The target is a sigma factor from Bacillaceae, or possibly one domain of it.

Target sequence: MKGPNHKLIQKAIKGNKKAFEQLIMKHHEQMYRTAFLYVRNKEDALDIVQEATYQALVSIHTLKNPEYFMTWFTKIIIRCSGQVIEKRKMLCR

Starting minibinder sequence: MSEVRRILRRELRKARREARRKKSGGRLSRDTALKIFKASARFVVKVAIAAVDDGLPTKDDVREEIRKKRREFIRGVEEIIRERRRR

In silico complex, binder last:
Amino acid sequence: MKGPNHKLIQKAIKGNKKAFEQLIMKHHEQMYRTAFLYVRNKEDALDIVQEATYQALVSIHTLKNPEYFMTWFTKIIIRCSGQVIEKRKMLCR
Amino acid sequence: MSEVRRILRRELRKARREARRKKSGGRLSRDTALKIFKASARFVVKVAIAAVDDGLPTKDDVREEIRKKRREFIRGVEEIIRERRRR
């Protein structure tokens, strides 16, 4: 069954920048909450959301099935969270 | 980077207008944080689109400059909200 975002996600996959912007704005609160759960730091969570937005924009065209968008995007946020955590460990050397 | 500054100015004007219309609830820190994060997300996605339109994904030095501008934007929004709470 297609969700209400299916058309919007399809447009974003095909390169429609306005569709991508709308998709991000629809989910921005969840993006931040997910990042904050990992880093517990406002500035780091905002850095993660910024990085995840860039990563999503340049790679959304590779998403084969719009129904997996939320899982796919959540994985990007988690990966960016790990990168921020790992970067902080390297700076403490 | 002139495009990033233009986006910063435009989004700050939007945040100022939104803060003027919504006077009630200025003491609620949750509402304040949500407004800041919403404005930050809009700023970030518009800047990301502009960077991709100019070419390949941004490099570390461009990302750091955008992070700096994002921090300036958030500080500006916080100041707007703080000024309204004083009144």

All structures and binding outcomes here are computed predictions, not measurements.

## Mutant 1

With p.Ile66Thr/p.Arg71Ile, the binder is predicted to be poorer than the current lead, which for now is the starting design. Both positions are in binder helix 3, where Ile66 grazes the target's Gln50 and Arg71 forms a salt bridge with its Glu43. The mutant cannot be placed reliably on the target. Either mutation could be responsible, though a polar threonine with little liking for helices may unsettle helix 3.

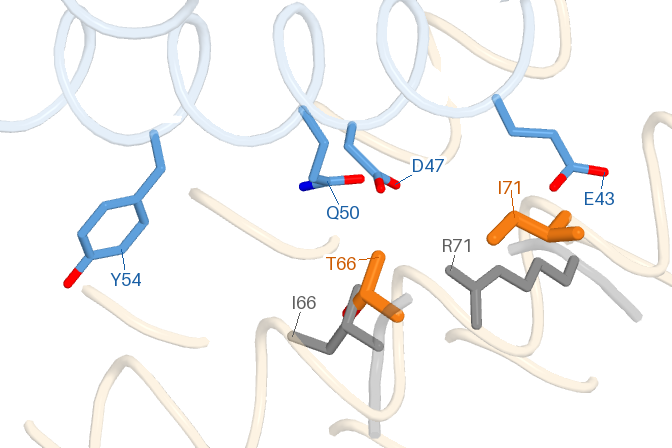
Positions mutated in p.Ile66Thr/p.Arg71Ile near target Glu43, Asp47, Gln50 and Tyr54, with old side chains gray, new ones orange and target residues blue. In every panel, a dashed line is a polar contact in that particular model; only those that persist from model to model count as bonds in the text.

## Mutant 2

Introduced into the current lead, p.Thr58Leu/p.Glu78Asp produces no net change in predicted binding. Leucine at loop position 58 rests against the target's Tyr54, as threonine does. In helix 3, the shorter Asp78 gives up the salt bridge to target Lys42, which suggests that this pairing is dispensable. Neither mutation is kept.

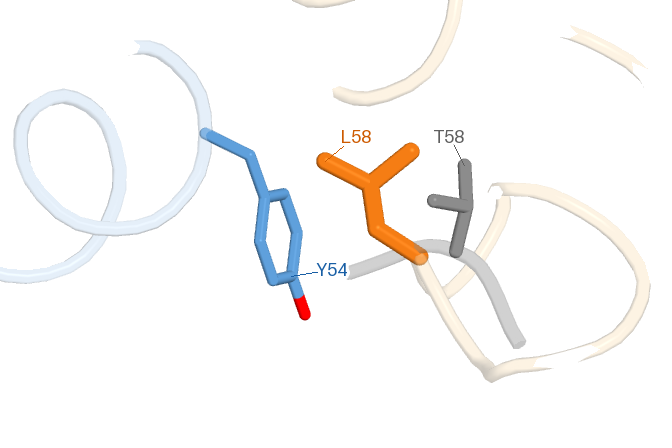
The p.Thr58Leu mutation beside target Tyr54.

## Mutant 3

The p.Arg67Lys/p.Glu78Pro variant is expected to bind less tightly than the current lead. Arg67 lies against the target's Asp47 and pairs with its charge, while Glu78 pairs with target Lys42. No trustworthy binding mode emerges for the mutant. Lysine keeps the charge, but proline removes a backbone hydrogen bond and may distort helix 3. The two effects cannot be separated here.

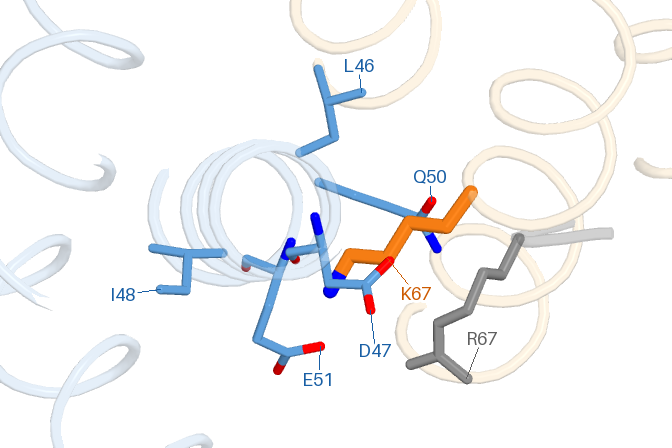
The p.Arg67Lys mutation, overlaid on the earlier design's pose, near target Leu46, Asp47, Gln50 and Glu51.

## Mutant 4

With p.Phe37Tyr/p.Val47Tyr, modelled binding suffers. Phe37, in binder helix 2, sits against the target's Tyr32, Lys42 and Leu46, whereas Tyr37 only brushes its His28. Binder position 47 makes no lasting contact with either side chain, and binder Val44 loses target Thr53. The extra bulk may keep helix 2 from seating well, though either tyrosine could be the cause.

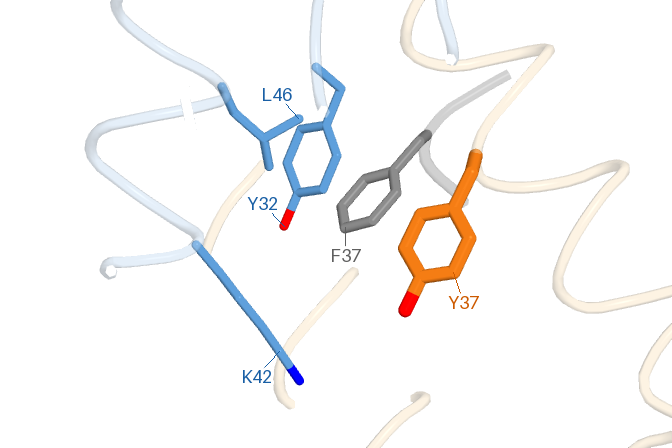
The p.Phe37Tyr mutation with target Tyr32, Lys42 and Leu46.

## Mutant 5

The predicted affinity of p.Arg67Tyr/p.Glu78Asp sinks below that of the current lead. The original residues form salt bridges to the target's Asp47 and Lys42, and the mutant's placement is too uncertain to show what replaces them. Since Asp78 is tolerated in mutant 2, suspicion falls on Tyr67, which puts a bulky, neutral ring beside an acidic patch.

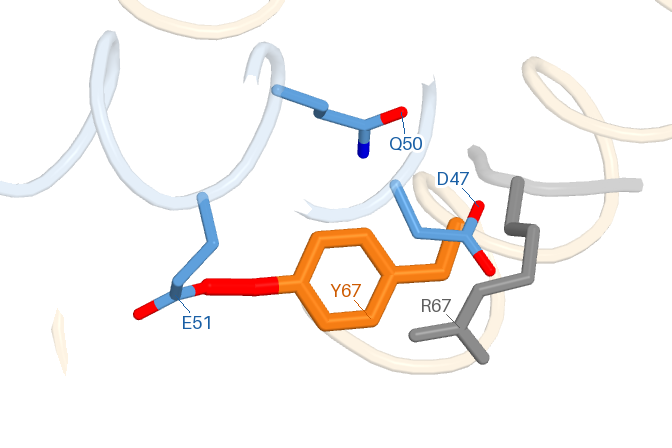
The p.Arg67Tyr mutation near target Asp47, Gln50 and Glu51.

## Mutant 6

With p.Leu34Met, the binder is predicted to be on par with the current lead. Methionine at this helix 2 position leans on the target's Glu29 just as leucine does, and binder Ile66 moves closer to target Gln50. One medium-sized hydrophobic side chain seems as good as the other, and Leu34 stays.

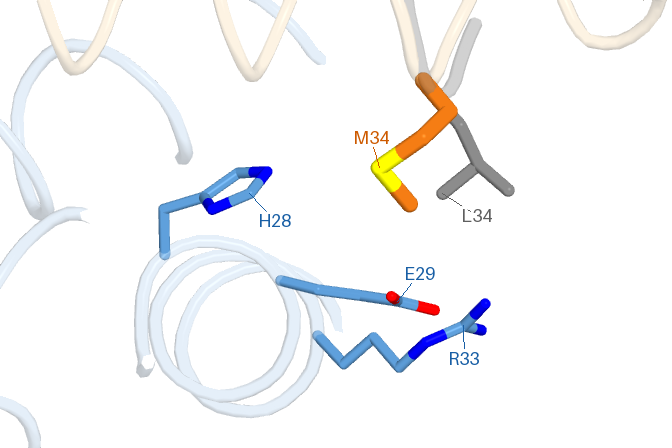
The p.Leu34Met mutation near target His28, Glu29 and Arg33.

## Mutant 7

Introduced into the current lead, p.Lys46Arg leaves computed binding about where it is. Both side chains reach from helix 2 to lie along the target's Glu21 and form a salt bridge with it. Each offers a long aliphatic stem and a positive tip, which probably explains the tie. The lead is unchanged.

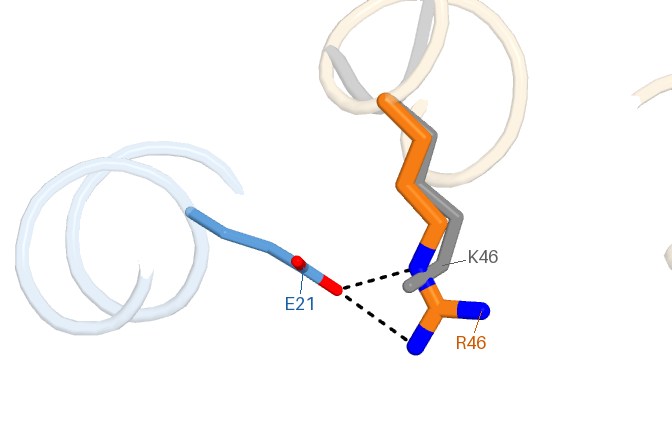
The p.Lys46Arg mutation beside target Glu21.

## Mutant 8

The p.Ala48Leu/p.Thr58Leu variant is expected to bind more tightly than the current lead. Ala48, in helix 2, reaches only the target's Tyr54, while Leu48 covers Thr53 as well. Leu58 keeps the loop against Tyr54. Elsewhere, binder Arg67 gains target Gln50 but loses its salt bridge to Asp47, binder Asp53 loses its bridge to target Lys17, and binder Val44 leaves target Thr53.

Burying more nonpolar surface around the tyrosine ring plausibly outweighs those losses. Leu58 brings no evident gain in mutant 2, so Leu48 is the likelier contributor, but it is not tested alone. Both are carried forward in the new lead.

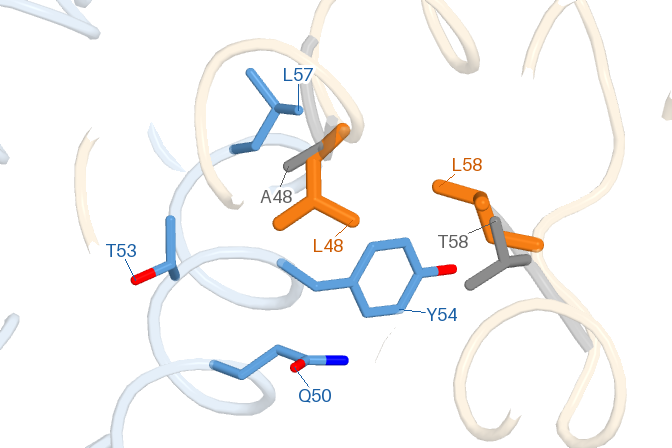
The p.Ala48Leu/p.Thr58Leu mutations with target Gln50, Thr53, Tyr54 and Leu57.

## Mutant 9

With p.Leu34Ser/p.Arg67Asn, predicted binding suffers. Ser34 no longer holds on to the target's Glu29. Asn67 makes a hydrogen bond to target Gln50, but gives up the way arginine lies across both Asp47 and Gln50. Both replacements are smaller and polar, so lost surface contact is a reasonable explanation. The lead stands.

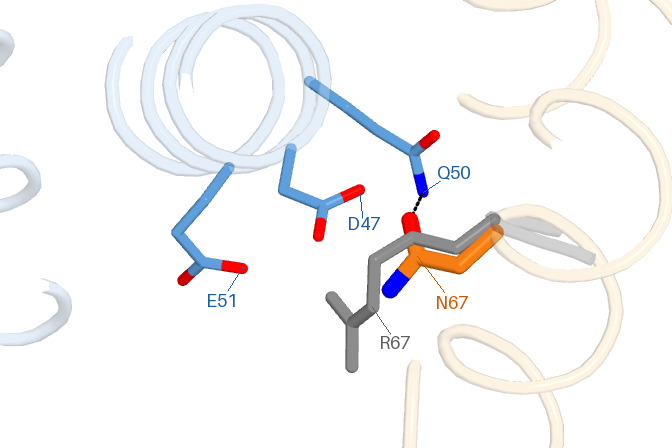
The p.Arg67Asn mutation near target Asp47, Gln50 and Glu51.

## Mutant 10

The computed affinity of p.Val45Pro/p.Leu48Thr sinks far below that of the current lead. Binder Val45 nestles among the target's Phe20, Glu21, Ile24 and Thr53, and Leu48 covers Thr53 and Tyr54. The mutant has no dependable docked position. Proline probably bends helix 2 at the heart of the interface, while threonine offers less nonpolar surface than leucine.

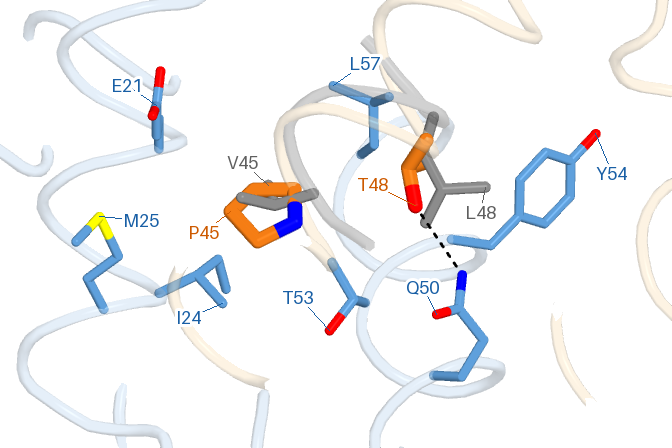
The p.Val45Pro/p.Leu48Thr mutations with target Glu21, Ile24, Met25, Thr53 and Tyr54.

## Mutant 11

With p.Arg71Asn, the binder is predicted to be level with the current lead. Arg71 bridges to the target's Glu43 and Asp47, and asparagine makes no lasting contact. Binder Arg70 swaps its Glu43 bridge for a hydrogen bond to the backbone of target Leu46, and binder Arg67 leaves Gln50. Arg71's salt bridges thus seem to add little, perhaps because water competes for them. That shifts suspicion in mutant 1 toward Thr66. Arg71 is retained.

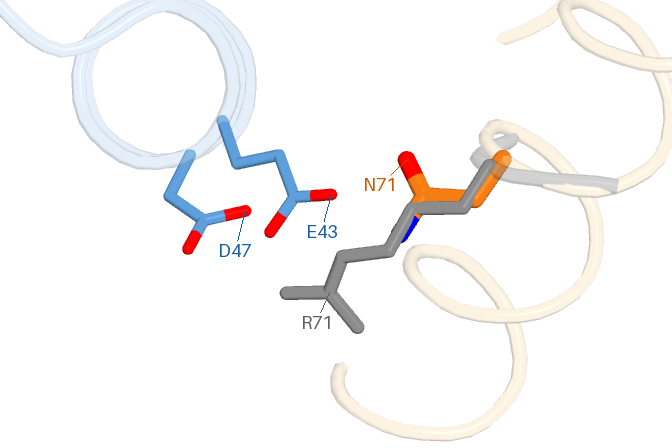
The p.Arg71Asn mutation near target Glu43 and Asp47.

## Mutant 12

Introduced into the current lead, p.Val44Arg/p.Val52Ala produces a loss in predicted binding. In helix 2, Arg44 keeps valine's contact with the target's Gln50 and adds Val49, while Ala52 hardly reaches the Leu57 that valine rests on. Binder Leu58 gains a backbone hydrogen bond with target Tyr54, but Ile49 loses target Leu57, and Arg63 and Arg67 lose interactions with target Gln50. Thinner cover over Leu57 and a large charged group in a snug spot could both contribute.

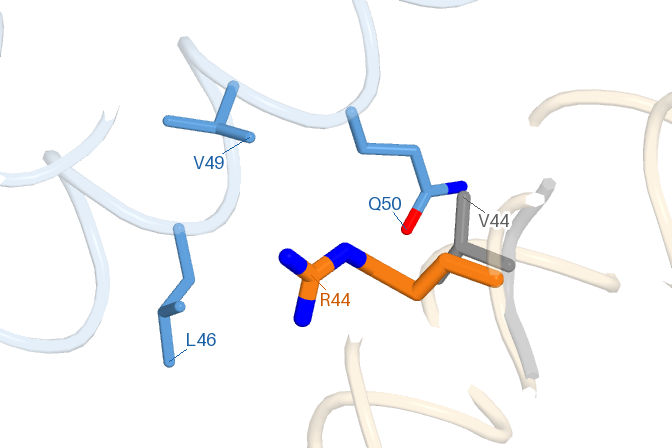
The p.Val44Arg mutation with target Leu46, Val49 and Gln50.

## Mutant 13

The p.Arg42Ala/p.Arg70Leu variant is expected to bind much less tightly than the current lead. Ala42, in helix 2, still meets the target's Met25. The bigger change is in helix 3: Arg70 forms salt bridges with target Glu43 and Asp47, lies against Leu46 and hydrogen-bonds to Gln50, whereas Leu70 only skims Gln50. Losing that network is the likeliest cause, although Ala42 may share the blame.

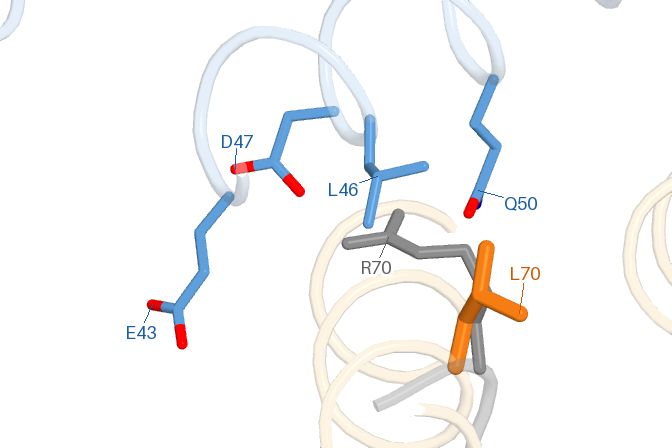
The p.Arg70Leu mutation with target Glu43, Leu46, Asp47 and Gln50.

## Mutant 14

With p.Phe37Ala, modelled binding improves. The phenylalanine touches the target's Tyr32 and Lys42, and alanine keeps only Tyr32. Binder Val44 regains target Thr53, while Ala41 loses target Met25, Arg67 loses Gln50 and Arg70 loses its bridge to Glu43.

This single mutation earns the credit, though the contacts alone do not explain the gain. Perhaps an aromatic ring crowds this spot and alanine lets helix 2 settle, which would also fit the tyrosine in mutant 4. Ala37 joins the lead.

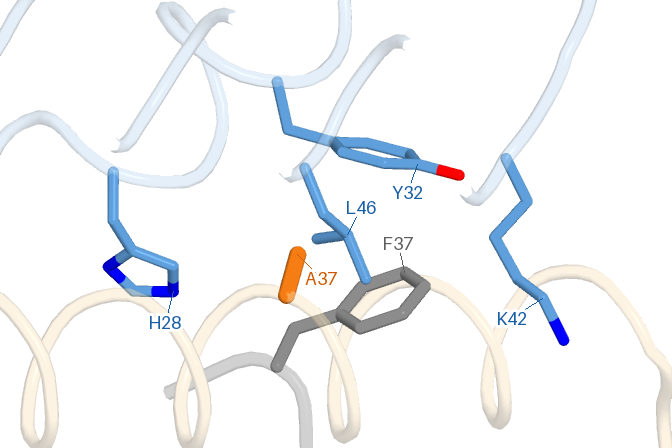
The p.Phe37Ala mutation with target His28, Tyr32, Lys42 and Leu46.

## Mutant 15

The predicted affinity of p.Lys46Arg/p.Asp60Arg rises above that of the current lead. Arg46 keeps the salt bridge to the target's Glu21 but no longer lies along that side chain. Position 60, in helix 3, has no consistent target contact before or after, so the contacts leave the gain unexplained. Arg46 alone is neutral in mutant 7, which hints at an indirect effect of the charge reversal at 60, but the background has changed since then. Both mutations are carried forward.

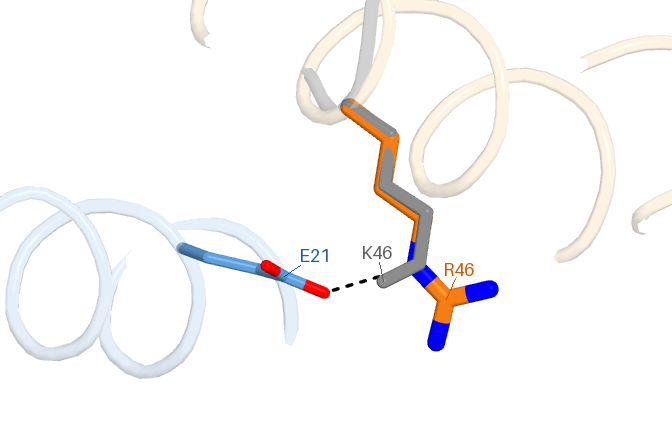
The p.Lys46Arg mutation beside target Glu21.

## Mutant 16

With p.Ile66Pro/p.Arg71Thr, the binder is predicted to be far poorer than the current lead. Ile66's light touch on the target's Gln50 disappears, as do Arg71's bridges to Glu43 and Asp47. The whole binder shifts: its Arg5 now meets target Glu51 and Tyr54, and its Leu12 meets Gln50, while Val45 and Leu48 leave target Thr53 and Ile49 leaves Glu21. Since mutant 11 copes without Arg71, a proline disrupting helix 3 is the more plausible cause.

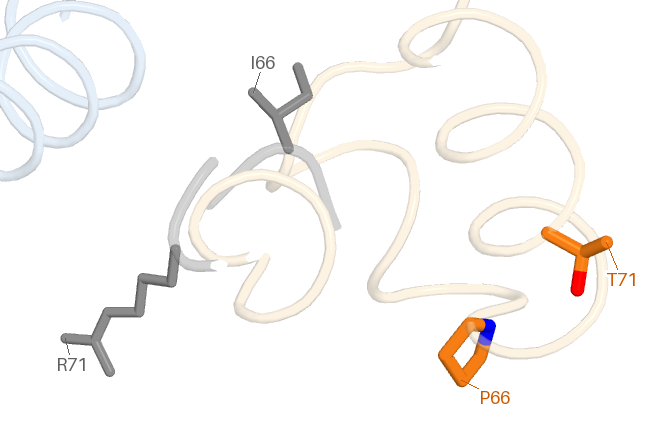
The p.Ile66Pro/p.Arg71Thr mutations, with the old binder overlaid on the new pose and no target residue near enough to draw.

## Mutant 17

Introduced into the current lead, p.Ile49Leu/p.Ile74Val produces no net change in computed binding. Leu49, in helix 2, keeps the target's Lys17 and Glu21 and adds Leu57. Val74, in helix 3, still rests on target Leu46, and binder Asp53 regains its salt bridge to Lys17. These conservative swaps seem to preserve the fit, and the extra contacts bring no clear benefit. Neither is kept.

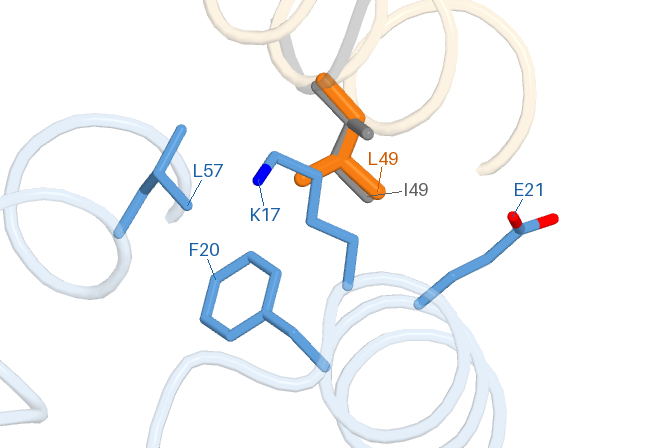
The p.Ile49Leu mutation with target Lys17, Phe20, Glu21 and Leu57.

## Mutant 18

The p.Ala41Gly/p.Arg67Tyr variant is expected to bind less tightly than the current lead. Ala41, in helix 2, lightly touches the target's Ile24, Met25 and His28, and glycine drops Ile24. Tyr67 keeps target Asp47 and adds Gln50. Binder Arg46 settles against target Glu21, but Lys38, Val44 and Ile74 lose target His28, Thr53 and Leu46, respectively. Glycine may loosen the helix, and Tyr67 also accompanies a predicted loss in mutant 5, so either could be responsible.

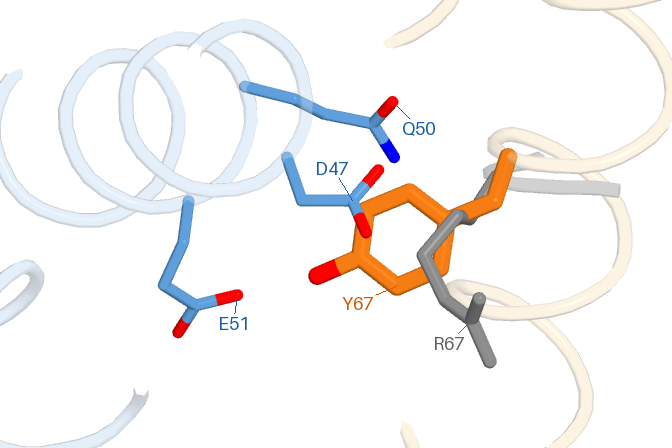
The p.Arg67Tyr mutation near target Asp47, Gln50 and Glu51.

## The resulting design

The best design overall is mutant 15, which carries p.Phe37Ala/p.Lys46Arg/p.Ala48Leu/p.Thr58Leu/p.Asp60Arg. It is predicted to bind far better than the starting design, and its interface is modelled with confidence.

Final sequence: MSEVRRILRRELRKARREARRKKSGGRLSRDTALKIAKASARFVVRVLIAAVDDGLPLKRDVREEIRKKRREFIRGVEEIIRERRRR

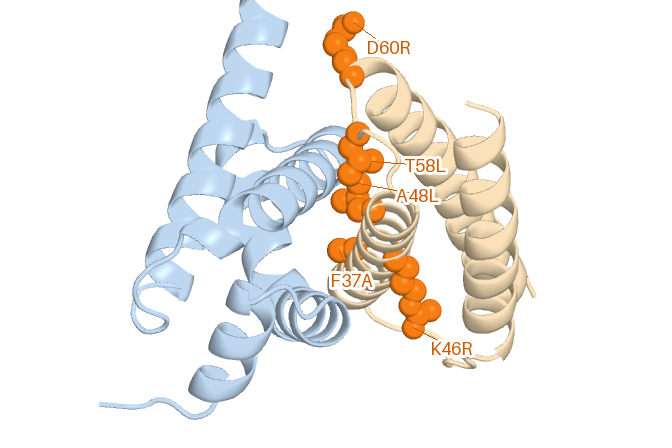
The whole final complex, with the target pale blue, the binder pale orange and side chains that differ from the start as orange spheres.

## What this target wants

The predictions favor an intact helix 2 that presents an aliphatic face to the target's helices. Binder Val45 sits among target Phe20, Glu21, Ile24 and Thr53, with Val44 against Gln50 and Thr53, and Val52 against Leu57. Leucines at binder positions 48 and 58 are favored together around target Tyr54. Position 37, facing target Tyr32, does better with alanine than with an aromatic ring. Leucine or methionine serves at 34, and isoleucine or leucine appears acceptable at 49.

The models also favor positive side chains opposite the target's acids. Binder Arg70 looks the most important, tying together target Leu46, Asp47 and Gln50. Arg63 pairs with target Glu51, and either lysine or arginine at 46 pairs with Glu21. Arg67 is worth keeping, since every mutant replacing it fares worse, though always with a second mutation. The salt bridges from binder positions 71 and 78 appear optional, and Arg60 accompanies a predicted gain without a direct contact.

The predictions argue against proline or glycine within the contacting helices, bulk at 37, and stripping nonpolar surface from 34, 48, 52 or 66. Most of those warnings come from paired mutations, so they are less certain than the single-mutation result at 37.